A phenylalanine beside a tryptophan lay at the heart of the site on this target, an ASCH domain-containing protein from Prolixibacteraceae.

Target sequence: MKQQQFIQCPECGKPMIADFIPNSGKLKNVSTIADTTVYFKCGSCGAGGMTMEQNEIDEMKPIPALSIRQPWAWLITNGYKNIENRNTLKNFRGLFLIHASCKTDFKAFHDHIVKVGKEAPIIWFDRFPENIETGGIIGYATITDCVQKSDSPWFVGPNGFVIEKPHPLPFTPCKGALGFFQPKIFTK

Starting minibinder, 66 residues: MKPSRRIRIFMKILSKLIAKEGEVPDDKMQEYMRELIDEDAPDFSKDLKEALFIVLYANYLAIVNQ

Structure prediction before any mutation:
């Protein structure tokens, strides 16, 4: 069984999917050889590689995901929304994957737009997806801060992740989880 | 530059809503908006119809409430 995970490309730092394939059959006499062979090819810069060396696998940088309801996840991924509200204060900073949860929240989005205004609502409507994606990874961004106050119209609180450098990715279906999680995709 | 089909549909429906200001009770206005969306944009997906409803309602309120 093949497992896929999102890791940072060692050359360009952008997210890429790597294949984690169990080494079959043979016991190793060499302690530096892992139980798994990792294959990758970065879709952004074209860097490719494979390794069975445990120390090289240990140096890989997995990218955590955060599950966000639609259409908020789409707004963040496409740069219209730069705050992700959270009830608990977290000190996480860095690159993360945007996971679109299976649930949608159009009612709350409607109420929010009515309350705080419609900053460029025609522009995002014109670009809005015909069928919004749920239950998988839709992009990535960077959390640069976690604030308890903000002038952003998107801030509701009590805590808000400040999000920068959003970028869409091809949709990758996967199960979500509470908080930050490592998405794991199993294929045959 | 001419507006996209989506923007033309938005403008058309919004004009119909403004023309009906004061003739439709507030609690029925949202239902009327959804009827117009289904009439003028029957090919839009469920998600796109929800997005259209949101932008229509927000802009309608902004116009009628100044």
């Amino acid at each position: 069984m093949k497992q896929q995970q999102f890791i940072q490309c060692p050359e360009c730092g952008k997210p890429m999917i790597a294949d984690f394939i169990p080494n079959s059959g043979k016991l190793k006499n060499v302690s530096t050889i892992a139980d798994t062979t990792v294959y990758f090819k970065c879709g952004s810069c074209g860097a490719g590689g494979m390794t069975m060396e445990q120390n090289e696998i240990d140096e890989m940088k997995p990218i955590p995901a955060l599950s966000i309801r639609q259409p908020w996840a789409w707004l963040i991924t496409n740069g219209y929304k730069n705050i992700e509200n959270r009830n608990t204060l977290k000190n996480f900073r860095g690159l993360f994957l945007i996971h679109a949860s299976c649930k949608t929240d159009f009612k709350a989005f409607h109420d929010h737009i009515v309350k705080v205004g419609k900053e460029a609502p025609i522009i995002w409507f014109d670009r809005f997806p015909e069928n919004i994606e749920t239950g998988g990874i839709i992009g990535y961004a960077t959390i640069t801060d976690c604030v308890q106050k903000s002038d952003s119209p998107w801030f509701v609180g009590p805590n808000g992740f400040v999000i920068e450098k959003p970028h869409p990715l091809p949709f990758t279906p996967c199960k979500g989880a509470l908080g930050f999680f490592q998405p794991k995709i199993f294929t045959k | 530059m001419k507006p996209s089909r989506r923007i033309r549909i938005f403008m058309k429906i919004l004009s119909k809503l403004i023309a009906k200001e004061g003739e439709v009770p507030d609690d029925k206005m949202q239902e009327y908006m959804r009827e117009l969306i289904d009439e003028d944009a029957p090919d839009f997906s469920k998600d796109l119809k929800e997005a259209l409803f949101i932008v229509l309602y927000a802009n309608y309120l902004a116009i009628v409430n100044q």

That phenylalanine, Phe125, met both helix 1 and helix 3 of the binder. Below, residues numbered above 100 are the target's and the rest are the binder's. Each variant was made from the best design so far, the incumbent, and compared with it. All structures and outcomes were computed, and none was measured in an experiment.

Ile54Asp changed a helix 3 residue that rested against Phe109, His110 and Ile113. Under this change, the interface was predicted to become weaker. Asp54 hydrogen-bonded to His110 but left the other two, and the bond probably could not repay the cost of placing a charge in a hydrophobic patch.

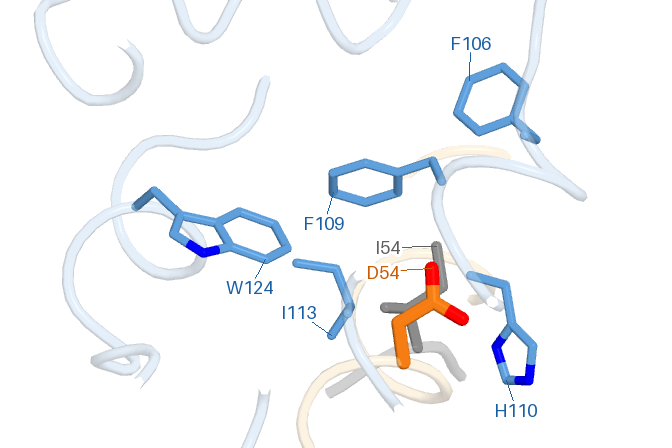
Ile54Asp near Phe109, His110 and Ile113, with the old side chain gray, the new one orange and target residues blue. Throughout, dashed lines are the polar contacts of just the one model drawn; the text follows the consensus of the predictions, so the two can differ.

Ser4Ala and Asp47Glu came together. Ser4, in a loop, hydrogen-bonded to Asp126, while Asp47 in helix 3 touched Phe106 and Ile132 and bonded to the latter's backbone. Predicted binding fell far below the incumbent's. Glu47 kept the packing, but both hydrogen bonds disappeared, and the blame could not be divided between the changes.

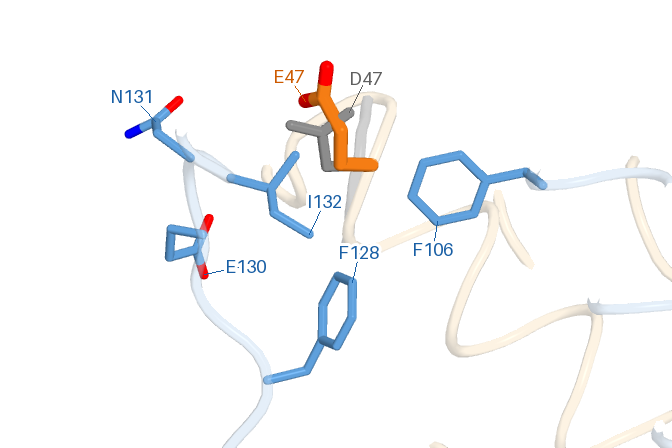
Asp47Glu near Phe106 and Ile132.

Asn59Thr altered a helix 3 residue that only grazed Lys118. In modelled binding, the advantage went to the variant, which became the incumbent. Thr59 merely brushed Ile122, while the binder's Ser45 gained a hydrogen bond to Glu130. Contacts at position 59 itself did not explain the gain.

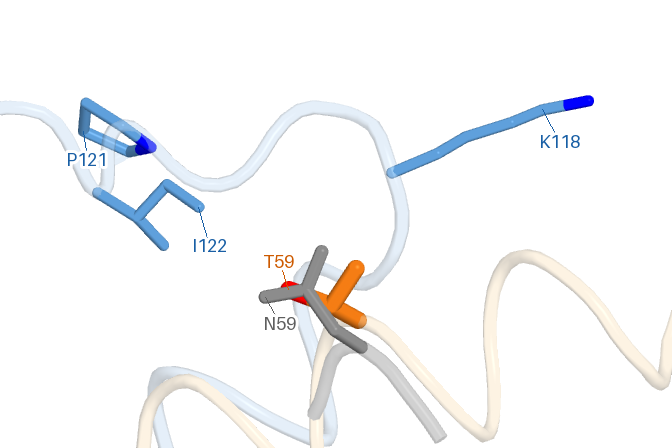
Asn59Thr near Lys118, Pro121 and Ile122.

Leu52Asn and Val55Ile were paired in helix 3, where Leu52 touched Phe125 and Val55 touched Ile122, Trp124 and Phe125. Predicted binding deteriorated sharply, and the binder could not be placed reliably. A polar amide against an aromatic ring, extra bulk at position 55, or both may have been responsible.

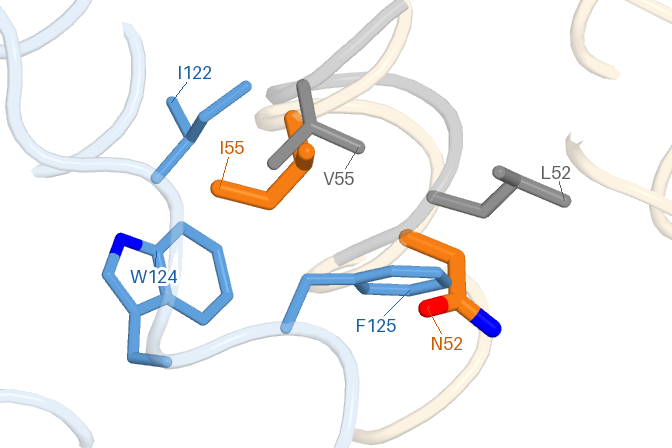
Leu52Asn and Val55Ile laid onto the earlier design's pose, near Ile122, Trp124 and Phe125.

Leu52Ile exchanged the leucine on Phe125 for its isomer. Relative to the incumbent, it weakened the predicted association. Ile52 still reached Phe125, so the contacts offered no explanation, although branching close to the backbone generally suits a helix less well.

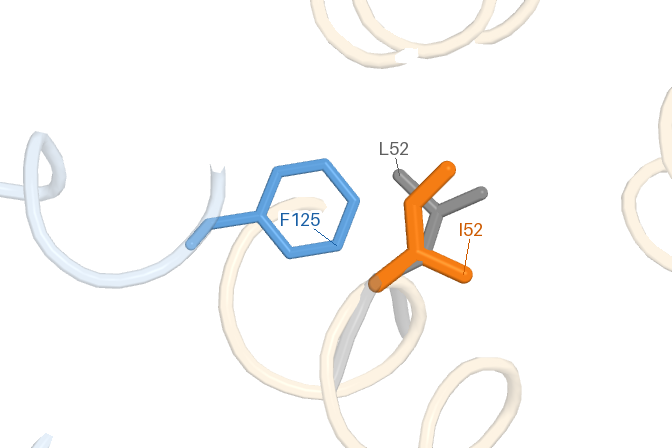
Leu52Ile beside Phe125.

Val55Ala shortened the side chain facing Ile122, Trp124 and Phe125. The modelled interface became stronger, and the change joined Thr59 in the incumbent. Ala55 lay against Pro121, Trp124 and Phe125, although contacts elsewhere lapsed, including Ser45's added bond. A methyl group probably fitted more easily against the two rings, and alanine also favors a helix.

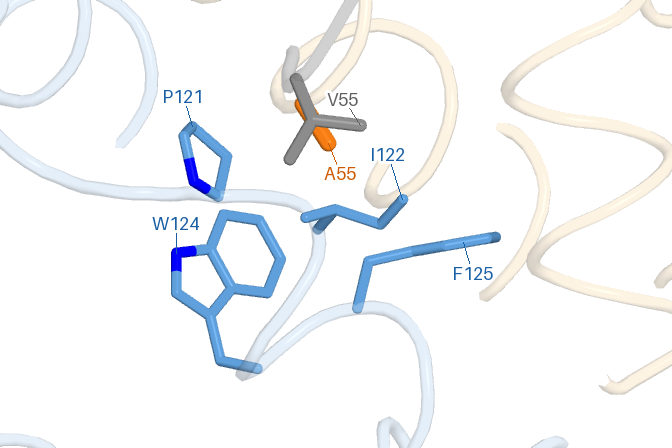
Val55Ala near Pro121, Ile122, Trp124 and Phe125.

Phe10Ile and Ala55Lys replaced a helix 1 ring touching Ile122 and the alanine just introduced. Computed binding went far down against the incumbent. Ile10 met Phe125 instead, Lys55 kept Trp124 and Phe125 but lost Pro121, and the binder's Ile7 came away from Ile122 and Asp126. A long, charged side chain may have suited the aromatic surface poorly, but its effect was not isolated.

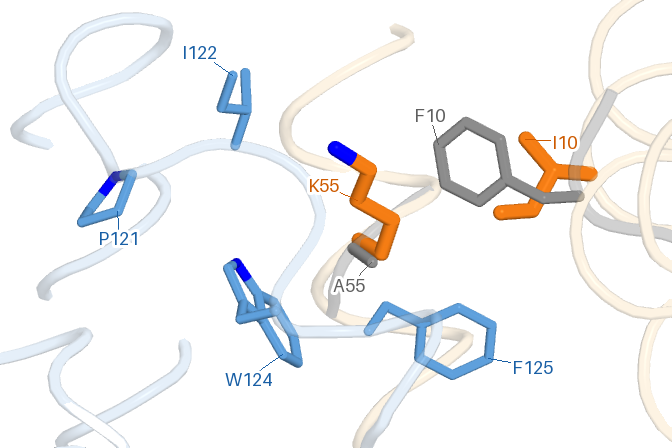
Phe10Ile and Ala55Lys near Pro121, Ile122, Trp124 and Phe125.

Phe10Leu and Ile54Gly changed the same ring on Ile122 and the isoleucine then touching Phe109, His110, Ile113 and Trp124. The predicted advantage went to the incumbent by a wide margin. No dependable pose emerged. Glycine would remove packing and loosen helix 3, though Leu10 may also have contributed.

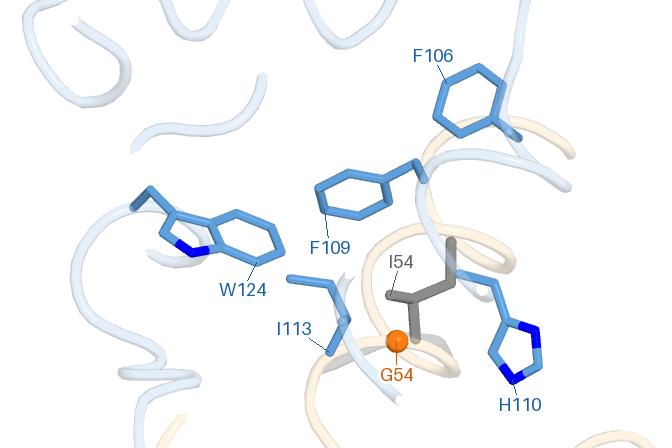
Ile54Gly near Phe109, His110, Ile113 and Trp124.

Arg6Asn was combined with Tyr57His. Arg6 in helix 1 bonded to the backbone of Phe125 and Phe128 and leaned on Phe125 and Asp126, while Tyr57 in helix 3 touched His110 and Val114. Predicted binding improved, and both changes were carried forward. Asn6 preserved the arginine's contacts, His57 kept Val114 and hydrogen-bonded to His110, and the binder's Phe10 gained Phe125. The histidine bond was a plausible cause, though this pair alone could not establish it.

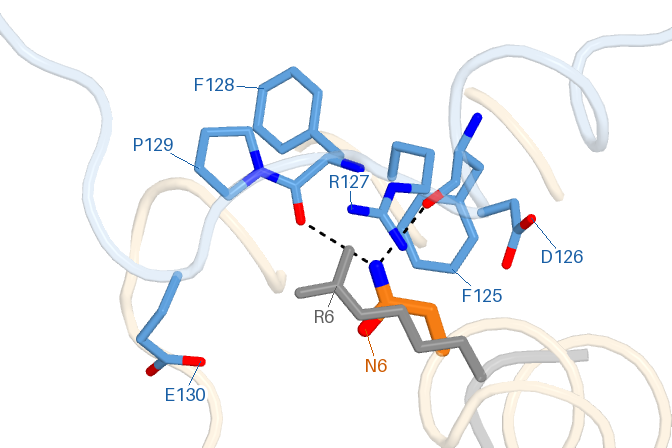
Arg6Asn near Phe125, Asp126 and Phe128.

Ser4Ala, now alone, replaced the serine bonded to Asp126. It weakened the computed association relative to the incumbent. Ala4 scarcely reached Asp126, suggesting that the hydroxyl's bond to this acidic residue was useful.

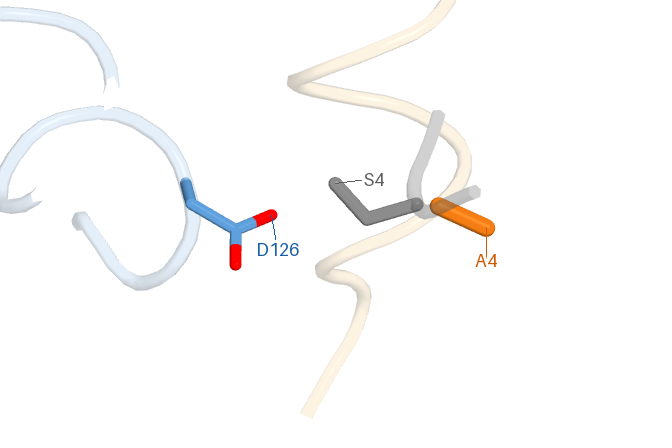
Ser4Ala beside Asp126.

Asn6Tyr put a ring where the amide bonded to the backbone of Phe125 and Phe128. The interface was predicted to become much weaker, and no trustworthy arrangement of the complex was found. Tyrosine probably could not mimic the bonding geometry of compact asparagine or flexible arginine.

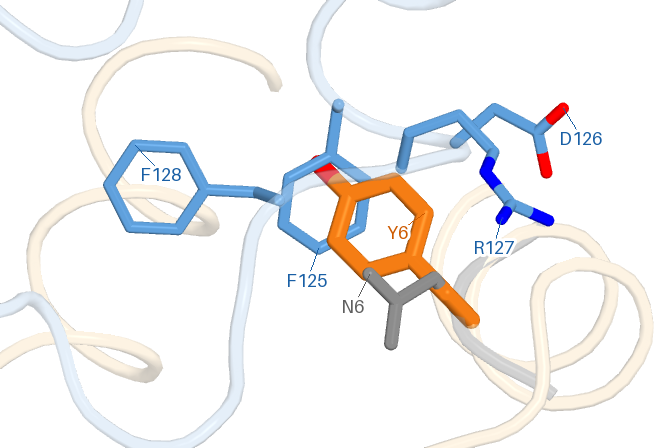
Asn6Tyr laid onto the earlier design's pose, near Phe125, Asp126 and Phe128.

Asn6Arg returned the original residue to those same backbone contacts. Predicted binding was about flat, so Asn6 stayed. Arginine made the same bonds, and because this variant retained His57, the tie pointed to Tyr57His as the source of the earlier gain.

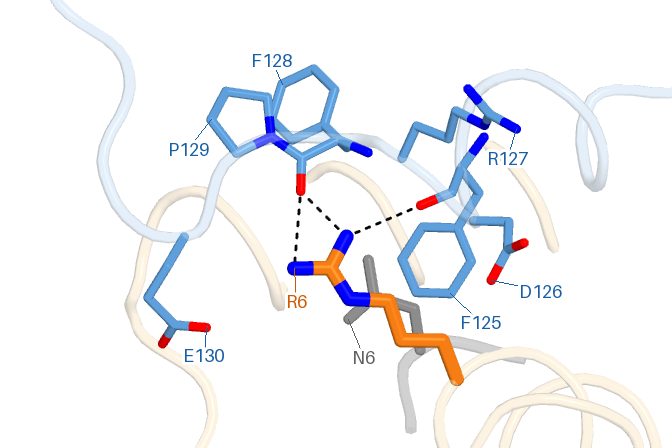
Asn6Arg near Phe125, Asp126 and Phe128.

Met11Asp changed a helix 1 residue at the fringe of Ile122. The modelled comparison was roughly a tie, and Met11 was kept. Asp11 was equally marginal, probably leaving its charge exposed to water at little cost.

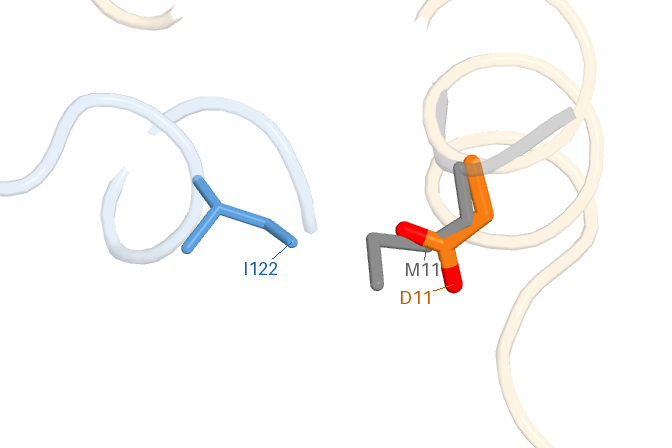
Met11Asp beside Ile122.

Phe44Arg and Ser45Val altered the loop before helix 3. Phe44 skimmed Phe125 and Glu130, whereas Ser45 sat against Glu130 and hydrogen-bonded with it. Expected binding deteriorated greatly, leaving no reliable pose. Losing the serine hydroxyl, or a ring that may have supported the binder's fold, could have accounted for it.

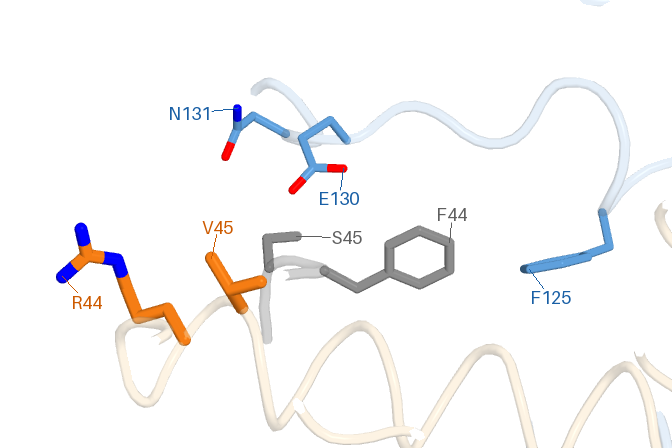
Phe44Arg and Ser45Val laid onto the earlier design's pose, near Phe125, Glu130 and Asn131.

Ala55Phe placed a ring where alanine met Trp124 and Phe125. Relative to the incumbent, it weakened the predicted association. Phe55 touched the same pair, while the binder's Asn6 lost its packing against Asp126. As with valine, added bulk seemed to hinder a close fit.

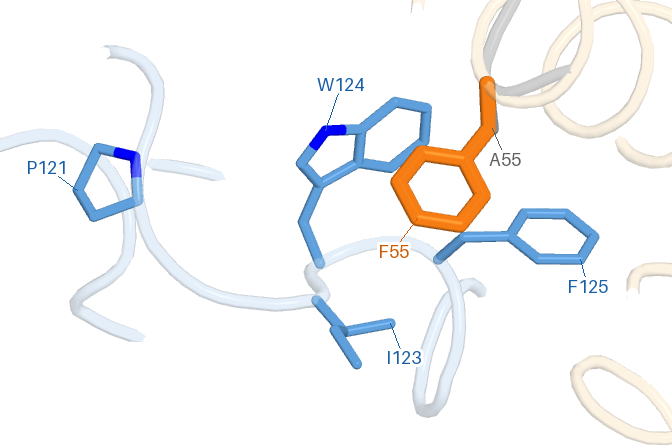
Ala55Phe near Pro121, Trp124 and Phe125.

Ile54Thr changed the residue nestled among Phe109, His110, Ile113 and Trp124. The computed interface became neither clearly stronger nor weaker, and Ile54 remained. Thr54 kept all those partners, suggesting that a neutral, branched side chain could preserve packing that aspartate could not.

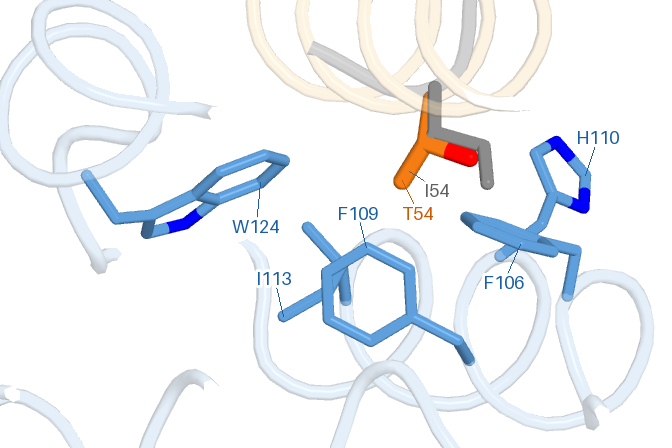
Ile54Thr near Phe109, His110, Ile113 and Trp124.

Asp47Pro replaced a residue that by then touched Phe106 and Ile132 without a steady hydrogen bond. Predicted binding stayed about level, and the incumbent stood. Pro47 kept both contacts, and was probably tolerated because it lay near the start of helix 3, where proline disrupts little.

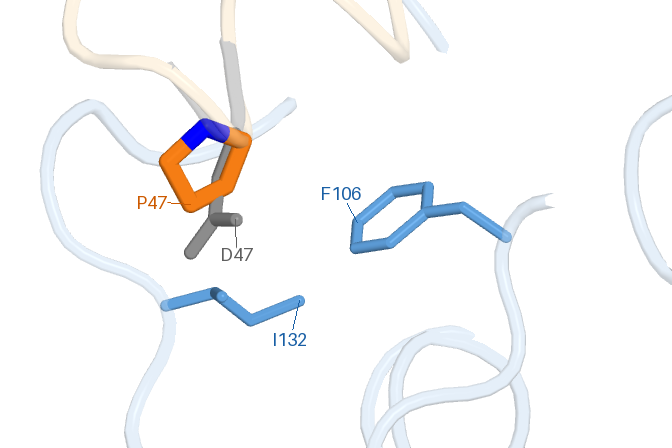
Asp47Pro near Phe106 and Ile132.

The best design overall carried Arg6Asn, Val55Ala, Tyr57His and Asn59Thr. It was predicted to bind far better than the starting design, and its interface was modelled with confidence.

Final sequence: MKPSRNIRIFMKILSKLIAKEGEVPDDKMQEYMRELIDEDAPDFSKDLKEALFIALHATYLAIVNQ

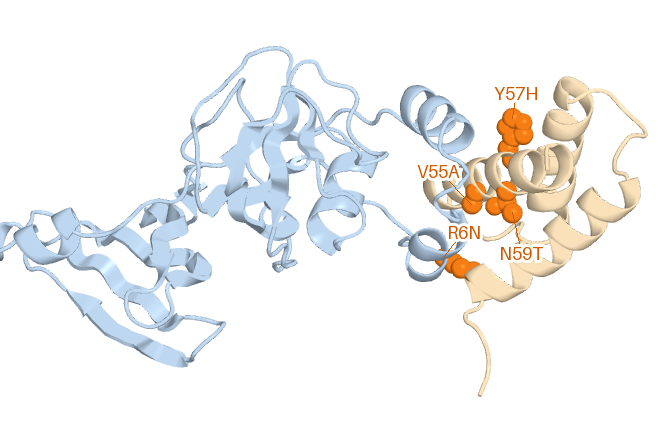
The final complex, with the target pale blue, the binder pale orange and side chains that differ from the start as orange spheres.

Taken together, the predictions favored a closely fitted hydrophobic face on helix 3: Leu48, Ala51 and Leu52 around Phe125, a small alanine at 55 against Trp124 and Phe125, and isoleucine or threonine at 54 against Phe109, His110 and Ile113. Ile7 and Phe10 on helix 1 covered Ile122. Around this core they favored hydrogen bonds, from Ser4 to Asp126, from asparagine or arginine at 6 to the backbone of Phe125 and Phe128, from His57 to His110, and probably from Ser45 to Glu130. Threonine was preferred to asparagine at 59 for unclear reasons, while position 11 tolerated aspartate and 47 tolerated proline. They argued against aspartate at 54, bulk at 55, isoleucine at 52, tyrosine at 6 and loss of the hydroxyl at 4.